Substitutions in an antibody Fv designed against the iron-only hydrogenase system regulator

The target was the iron-only hydrogenase system regulator, represented by the sequence: MKKVAVISAILEEPKECQFKFNEVVSGFKGIIKGRMGIPCEEEGVSIVCIAVVGEMDTINSLTGKLGNIPHVSVKTSISKKEV

The starting Fv, numbered sequentially along each chain, was: VH: EVQLVESGGGLVQPGGSLRLSCAASGFTFSYYYMNWVRQAPGKGLEWVGEINNFFDFITTHYAESVKGRFTISRDDSKNSLYLQMNSLKTEDTAVYYCARLMSVEGPGGRLAVALDPWGQGTTVTVSS VL: DIVMTQTPLSLSVTPGQPASISCKSSQSFLKSYRKNYLNWVLQKPGQSPQRLIYEVSKRFSGVPDRFSGSGSGTDFTLKISRVEAEDVGVYYCMQLLKKSTFGQGTKLEIK

Folding the sequences together gives this model.
Amino acid sequence: MKKVAVISAILEEPKECQFKFNEVVSGFKGIIKGRMGIPCEEEGVSIVCIAVVGEMDTINSLTGKLGNIPHVSVKTSISKKEV
Amino acid sequence: EVQLVESGGGLVQPGGSLRLSCAASGFTFSYYYMNWVRQAPGKGLEWVGEINNFFDFITTHYAESVKGRFTISRDDSKNSLYLQMNSLKTEDTAVYYCARLMSVEGPGGRLAVALDPWGQGTTVTVSS
Amino acid sequence: DIVMTQTPLSLSVTPGQPASISCKSSQSFLKSYRKNYLNWVLQKPGQSPQRLIYEVSKRFSGVPDRFSGSGSGTDFTLKISRVEAEDVGVYYCMQLLKKSTFGQGTKLEIK
Repeated sequence: MKKVAVISAILEEPKECQFKFNEVVSGFKGIIKGRMGIPCEEEGVSIVCIAVVGEMDTINSLTGKLGNIPHVSVKTSISKKEV
Repeated sequence: EVQLVESGGGLVQPGGSLRLSCAASGFTFSYYYMNWVRQAPGKGLEWVGEINNFFDFITTHYAESVKGRFTISRDDSKNSLYLQMNSLKTEDTAVYYCARLMSVEGPGGRLAVALDPWGQGTTVTVSS
Repeated sequence: DIVMTQTPLSLSVTPGQPASISCKSSQSFLKSYRKNYLNWVLQKPGQSPQRLIYEVSKRFSGVPDRFSGSGSGTDFTLKISRVEAEDVGVYYCMQLLKKSTFGQGTKLEIK
């Protein structure tokens, strides 16, 4: 059963972790419906939101892999609506 | 293999303009911060600026010596980095290098950064 | 901006002897993550710059083990235990944190 979710992430050291972040996301393109990133340069961080639709195990795998990257904070909000 | 190749250097008059190119190959260009670095004859290395693409947001930063006169751009579909140089001065005479900012994974999973690779450089001469 | 100051600016060394290059930054790298941005590069005569040391002390692949980096805070050092002819060139320390900056360079020559 597929779920609709939003993955929010903050890259606290973008120069260090942006490559790995991009690499992980590229491995899950089958569930990604859209993404938006905003570099907050004065604060020295980058903020990203990723809209996903997919199996819960796949969404959790993406969340877990992103959260394992040094200096990346991740939270996932899952819709209660069934699809 | 990972490569960067600069082109577009030449002789130009003060006040003139020139556009440099850097062709990238062997890596996913869109994932990386890219840099321009220059070296005046007989002098040390000077950072010129950087450009990044983060999820289609482009950001740039410049050294004070070039801010307002130089513009860095990129075309990720062509794996290309550019430097538009306007209002050129004689002190802009230099070899211009492009360089990639890479992440290096160290022991314990720590990430570090370095400039690698560097291109071979292209020479800009600004003289009357 | 972070100013990187190298000493000496020129060094003449007999083959087989050690060399030591100092780099001082205008801002501290005591926070552990800032060391991730401290590099050394080498520019051999007639060549483009090339990678040497990252994270203060880590050698890139292919860099001989006679090269070593150390330091913390504002003080960093590059050492060559036994200088060889192919080591000639200009050595730069650099920081990549924000608005990257280079030291002035240290020219190494063989005596």

All structures and effects on binding were computational predictions, and none was measured.

The first candidate combined heavy Y33D with light N36S. Heavy Tyr33 in CDR-H1 had rested against target Lys15 and Gln18, while light Asn36 in CDR-L1 had hydrogen-bonded to target Glu16. This variant was predicted to be a far weaker binder than the starting Fv, which remained the working design. It could not be placed reliably on the target, so the loss could not be traced to particular contacts.

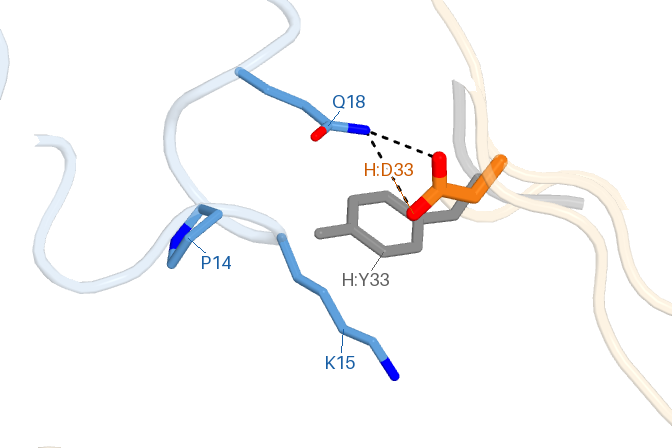
Heavy Y33D is shown with target Pro14, Lys15 and Gln18, with the old side chain gray, the new one orange and target residues blue. Here and below, any dashes link polar atoms that lie close in one sampled model; some don't hold up in repeat predictions, and the text doesn't count them.

Heavy N52L/L101E altered Asn52 in CDR-H2, a hydrogen-bond partner of target Gln18, and Leu101 in CDR-H3, which lay against target Lys15. With both substitutions present, the hold on the target was expected to loosen greatly. No dependable complex emerged. Leucine cannot make the amide's hydrogen bond, and any attraction between the new glutamate and target Lys15 apparently fell short of compensating.

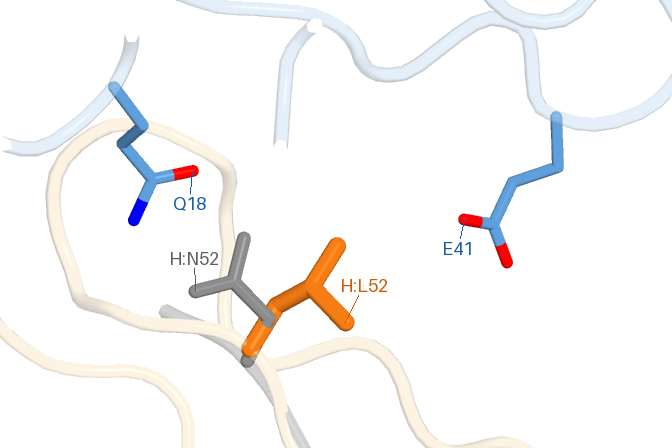
Heavy N52L is overlaid on the working design's pose beside target Gln18 and Glu41.

Heavy Y31L/F54Q/F55W/L101E changed that leucine again, along with three aromatic residues. Heavy Tyr31 had touched the target helix at Gln18, Phe19 and Asn22, while heavy Phe54 and Phe55 covered a surface that included target strand residues Gly37 and Val48. The model indicated a greatly weakened interface and gave no reliable placement. Lost aromatic packing was a plausible cause, although no substitution could be singled out.

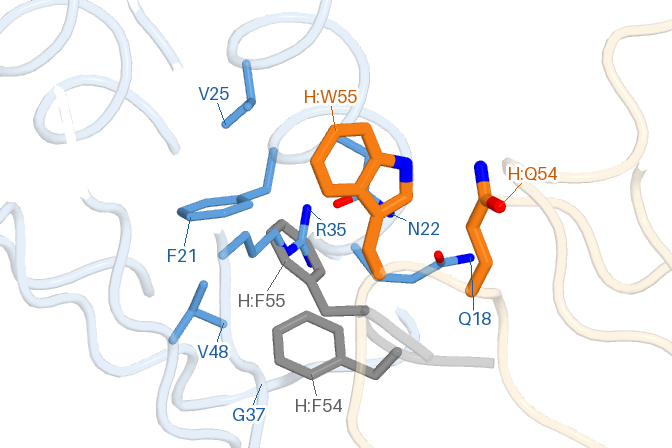
Heavy F54Q/F55W is shown with target Gln18, Phe21, Arg35, Gly37 and Val48.

The next candidate joined heavy F57L/G109P/L111I to light L96G. Heavy Phe57 had covered target Gly37, Ile38 and Pro39, heavy Gly109 had grazed target Pro70, and heavy Leu111 had rested on target Glu16, Cys17 and Pro70. Light Leu96 had made a backbone hydrogen bond to target Lys15. In predicted binding, the set underperformed the working design. Heavy Leu57 and light Gly96 kept their partners, but heavy Ile111 only brushed the target, and heavy Asn53 lost its backbone bond to target Gln18. These losses may have outweighed a new salt bridge from heavy Arg110 to target Glu16.

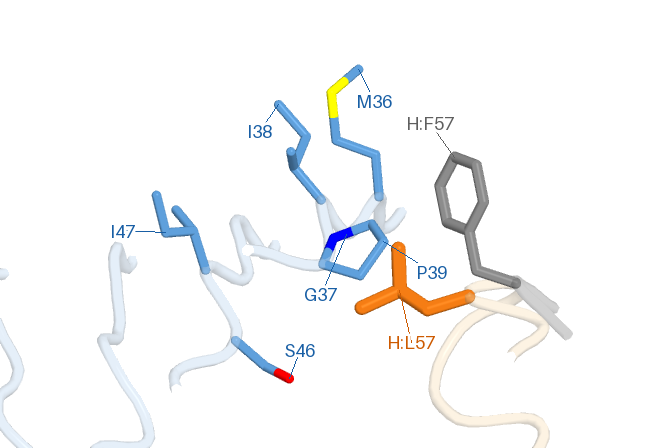
Heavy F57L is shown with target Gly37, Ile38 and Pro39.

Heavy F54Y/F55Q/F57T/V113H replaced the three CDR-H2 phenylalanines around target Gly37, together with a CDR-H3 valine against target Lys15 and Glu16. The variant was computed to bind far less strongly than the working design. Its position on the target was uncertain, but introducing so much polarity at hydrophobic contacts was probably costly.

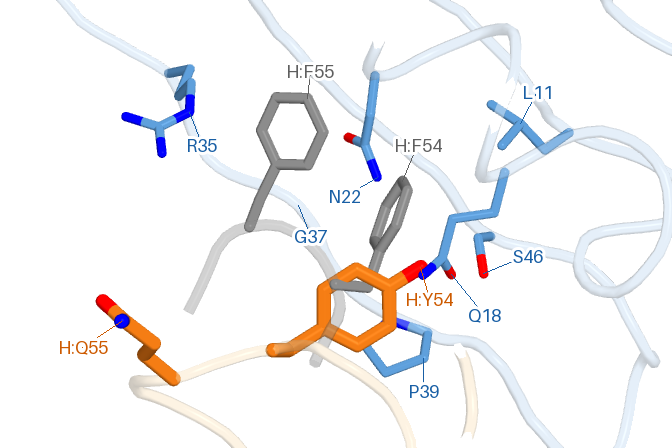
Heavy F54Y/F55Q is overlaid on the working design's pose near target Leu11, Gln18, Arg35 and Gly37.

Light Y37R changed a CDR-L1 tyrosine that had hydrogen-bonded to target Glu13 and Glu16 and leaned on target Lys15. This variant was predicted to be a stronger binder and became the working design. Light Arg37 formed salt bridges with both glutamates. That charge pairing presumably outweighed both its proximity to the positive target Lys15 and the loss of hydrogen bonds from light Asn36 and Leu96.

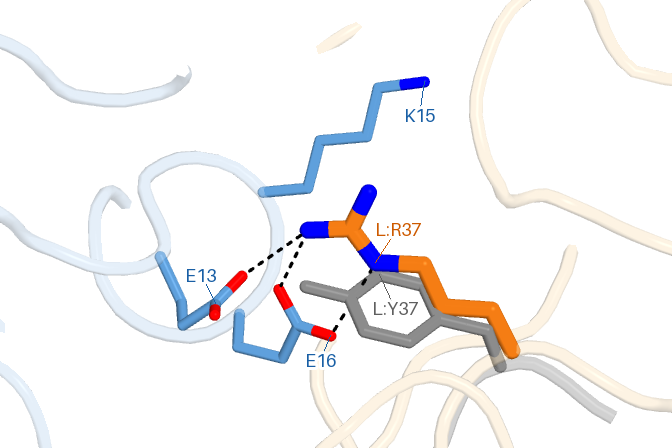
Light Y37R is shown with target Glu13, Lys15 and Glu16.

Heavy Y33Q/F54Q removed one ring from target Lys15 and Gln18 and another from a site lined by target Leu11, Gln18, Gly37, Ser46 and Val48. With the two glutamines in place, the binder's grip was expected to loosen. Heavy Gln33 scarcely reached its former partners, and heavy Gln54 made only a hydrogen bond to target Ser46, which seemed a poor exchange for broad aromatic packing.

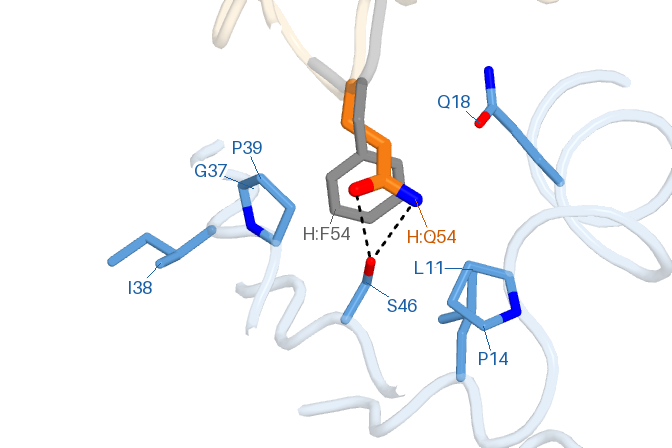
Heavy F54Q is shown with target Leu11, Gln18, Gly37 and Ser46.

Heavy Y31H was paired with light L96Y. In the working design, heavy Tyr31 lay along target Phe19, Asn22 and Glu23 and hydrogen-bonded to target Ser26, whereas light Leu96 only grazed target Lys15. According to the model, the pair weakened the interface. Heavy His31 no longer reached target Glu23 or Ser26, and light Tyr96 added no contact. Reduced coverage of the helix may have contributed.

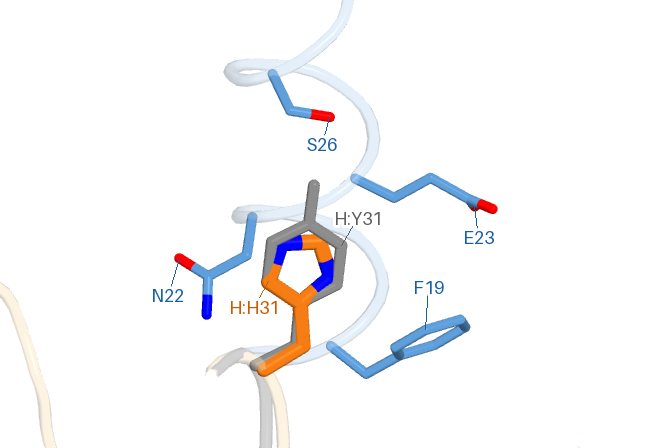
Heavy Y31H is shown with target Phe19, Asn22, Glu23 and Ser26.

Heavy Y31F/F55I altered the same helix-facing tyrosine and a phenylalanine that touched target Phe21, Arg35 and Val48. The pair fell far below the working design in predicted binding. Heavy Phe31 still met target Phe19 and Asn22, but heavy Ile55 found no lasting contact, and heavy Asn52 and Asn53 lost their bonds to target Gln18. The shorter, branched side chain may have unsettled CDR-H2, although its effect was not isolated.

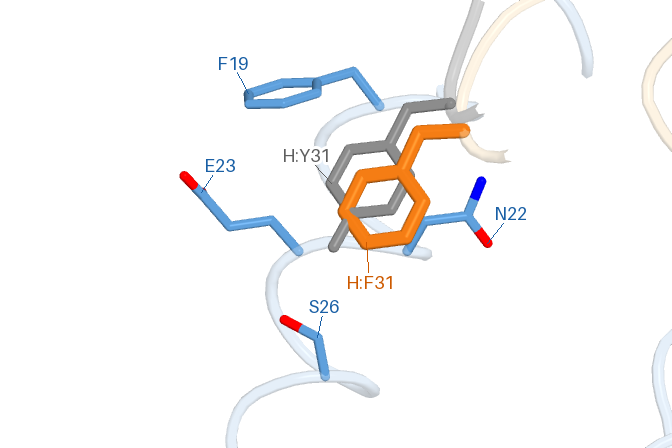
Heavy Y31F is shown with target Phe19, Asn22, Glu23 and Ser26.

Heavy Y31D/N52Y/A112R came with light N36S. Heavy Tyr31 and Asn52 had both bonded to target Gln18, while heavy Ala112 and light Asn36 were in marginal contact with target Glu16. Binding was computed to be much weaker than for the working design. Without a trustworthy complex, the cause stayed unresolved.

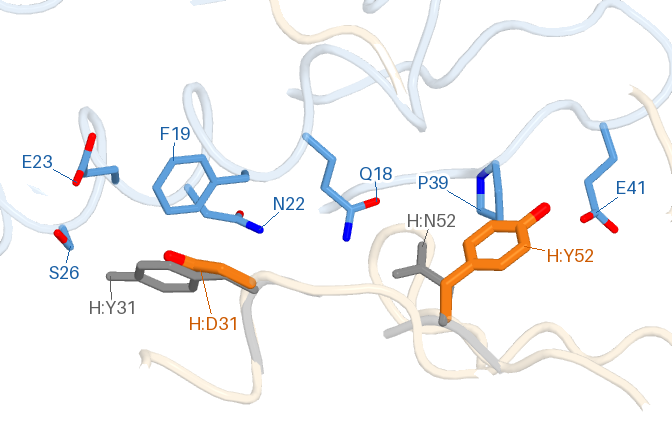
Heavy Y31D/N52Y is overlaid on the working design's pose near target Gln18, Phe19, Asn22 and Glu41.

Heavy F55Y/E105L added a hydroxyl to the ring beside target Phe21, Arg35 and Val48 and replaced a CDR-H3 glutamate that had no persistent partner. The variant was predicted to bind about as well as the working design and was not carried forward. Heavy Tyr55 lay against target Arg35, Met36, Gly37 and Val48, and heavy Leu105 remained unengaged. This strand surface appeared to accept either ring.

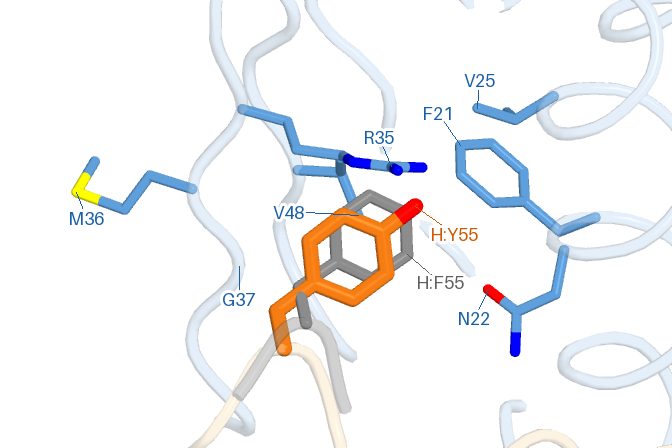
Heavy F55Y is shown with target Phe21, Arg35, Met36, Gly37 and Val48.

Heavy Y31D/S103P changed the tyrosine on the target helix and a CDR-H3 serine that bonded to the backbone of target Glu16. Given these substitutions, the hold on the target was expected to slacken greatly. Heavy Asp31 kept its backbone bond to target Gln18 but otherwise met only target Phe19. Heavy Pro103 also touched that phenylalanine, but lacked the serine's hydrogen bond. Both losses probably mattered, and the aspartate may have been repelled by target Glu23.

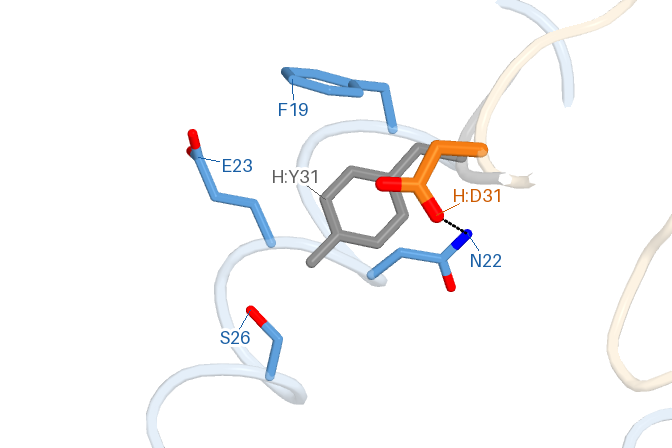
Heavy Y31D is shown with target Phe19, Asn22, Glu23 and Ser26.

Heavy Y31F/Y32H/N53R/F54W spanned two loops. Both tyrosines had touched target Phe19, heavy Asn53 had bonded through its backbone to target Gln18, and heavy Phe54 had sat between the target's helix and strands. The model indicated a stronger interface, and this candidate became the working design. Heavy Trp54 kept the phenylalanine's partners, added target Phe21, Ile38 and Pro39, and hydrogen-bonded to the backbone of target Ile47. The other three positions gained no partners. The broad indole and its NH donor offered a plausible explanation, but the gain could be assigned only to the whole set.

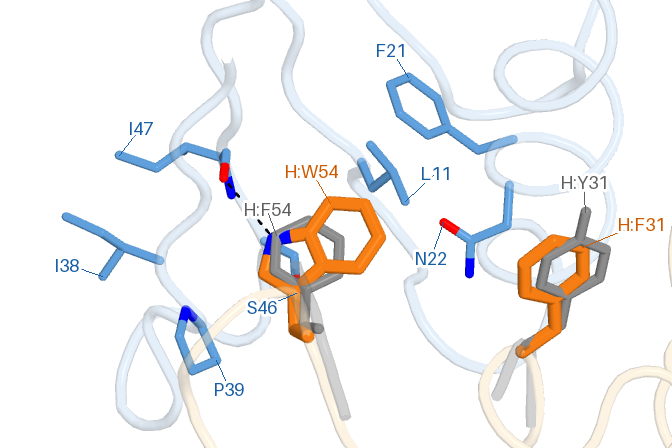
Heavy Y31F/F54W is shown with target Leu11, Phe21, Asn22, Ile38, Pro39 and Ile47.

Light Y33I/K98V replaced a CDR-L1 tyrosine, then without a stable contact, and a CDR-L3 lysine whose backbone bonded to target Lys15. The pair roughly matched the working design in predicted binding and was not retained. Light Ile33 settled against target Glu13 and Glu16, while light Val98 lost the backbone bond, so the two effects may have cancelled or both been small.

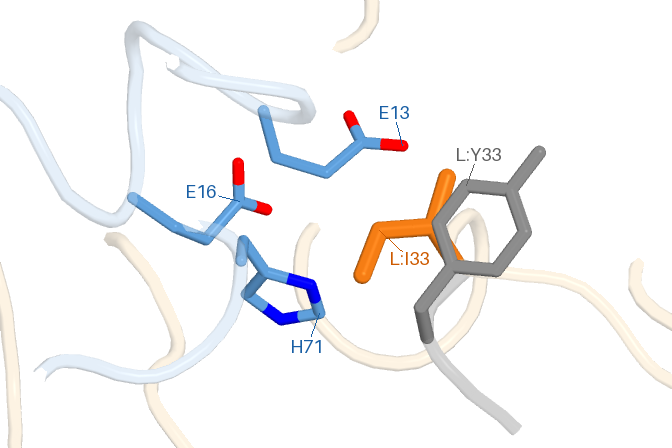
Light Y33I is shown with target Glu13, Glu16 and His71.

Heavy F57Y modified the ring over target Gly37, Ile38 and Pro39. The variant was computed to bind about as strongly as the working design, which was kept. The tyrosine covered the same residues, suggesting that its hydroxyl added little. A salt bridge appeared between heavy Glu105 and target Lys20 without evident benefit.

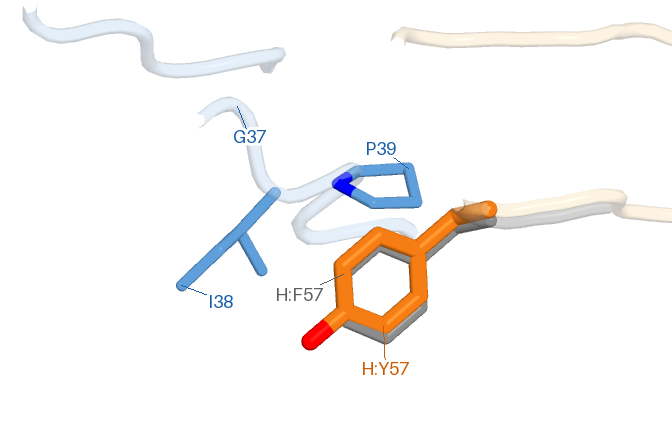
Heavy F57Y is shown with target Gly37, Ile38 and Pro39.

Heavy F55Y was then combined with light L97G. Heavy Phe55 had rested on target Arg35, Gly37 and Val48, and the backbone of light Leu97 in CDR-L3 had bonded to target Lys15. The variant was predicted to be a stronger binder and became the working design. Both new residues kept the same contacts, which therefore did not explain the gain. Heavy F55Y had appeared in a neutral pair earlier, but in a different background, so the glycine could not be credited alone.

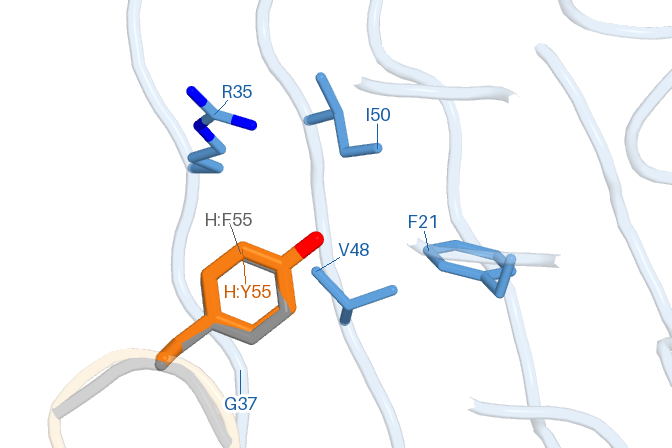
Heavy F55Y is shown with target Phe21, Arg35, Gly37, Val48 and Ile50.

Heavy Y33D/W54S/Y55R was joined to light K98N. Heavy Tyr33 had covered target Pro14, Lys15 and Gln18, heavy Trp54 and Tyr55 had lain on the target strands, and light Lys98 had just brushed target Lys15. With these substitutions, the binder's hold was expected to loosen greatly. No credible complex was obtained. The removal of three rings was a likely cause, perhaps compounded by placing an arginine beside target Arg35.

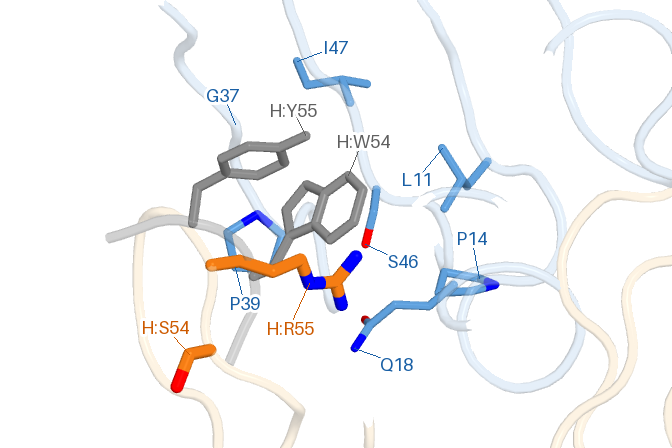
Heavy W54S/Y55R is overlaid on the working design's pose near target Leu11, Gln18, Gly37, Pro39 and Ile47.

The best design overall carried heavy Y31F/Y32H/N53R/F54W/F55Y and light Y37R/L97G. It had a confidently modelled interface and was predicted to bind far better than the starting Fv. Its sequence was: VH: EVQLVESGGGLVQPGGSLRLSCAASGFTFSFHYMNWVRQAPGKGLEWVGEINRWYDFITTHYAESVKGRFTISRDDSKNSLYLQMNSLKTEDTAVYYCARLMSVEGPGGRLAVALDPWGQGTTVTVSS VL: DIVMTQTPLSLSVTPGQPASISCKSSQSFLKSYRKNRLNWVLQKPGQSPQRLIYEVSKRFSGVPDRFSGSGSGTDFTLKISRVEAEDVGVYYCMQLGKKSTFGQGTKLEIK

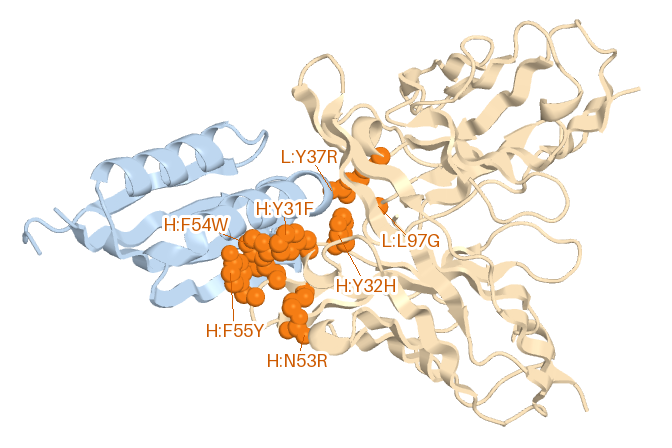
The final complex is shown with the target pale blue, the binder pale orange and side chains that differ from the start as orange spheres.

Taken together, the predictions favored an aromatic CDR-H2 against the target strands. The best design placed tryptophan at heavy 54, where it spanned helix and strand residues and bonded to the backbone of target Ile47. Phenylalanine or tyrosine served at heavy 55 and 57. Along the target helix, the favored residues were phenylalanine or tyrosine at heavy 31 and tyrosine at heavy 33. The only gain isolated to one substitution came from arginine at light 37, opposite target Glu13 and Glu16.

The favored designs also preserved the contacts around target Lys15, Glu16 and Gln18: a salt bridge from heavy Glu50, which was never varied, hydrogen bonds from heavy Asn52 and Ser103, and aliphatic packing from heavy Leu101, Leu111 and Val113. Glycine sufficed at light 97, where the backbone made the contact. The predictions disfavored candidates that exchanged the heavy-chain interface rings for aliphatic, charged or small polar side chains, or that removed those hydrogen-bonding and aliphatic residues. Because such substitutions always came in combination, their individual costs remained uncertain.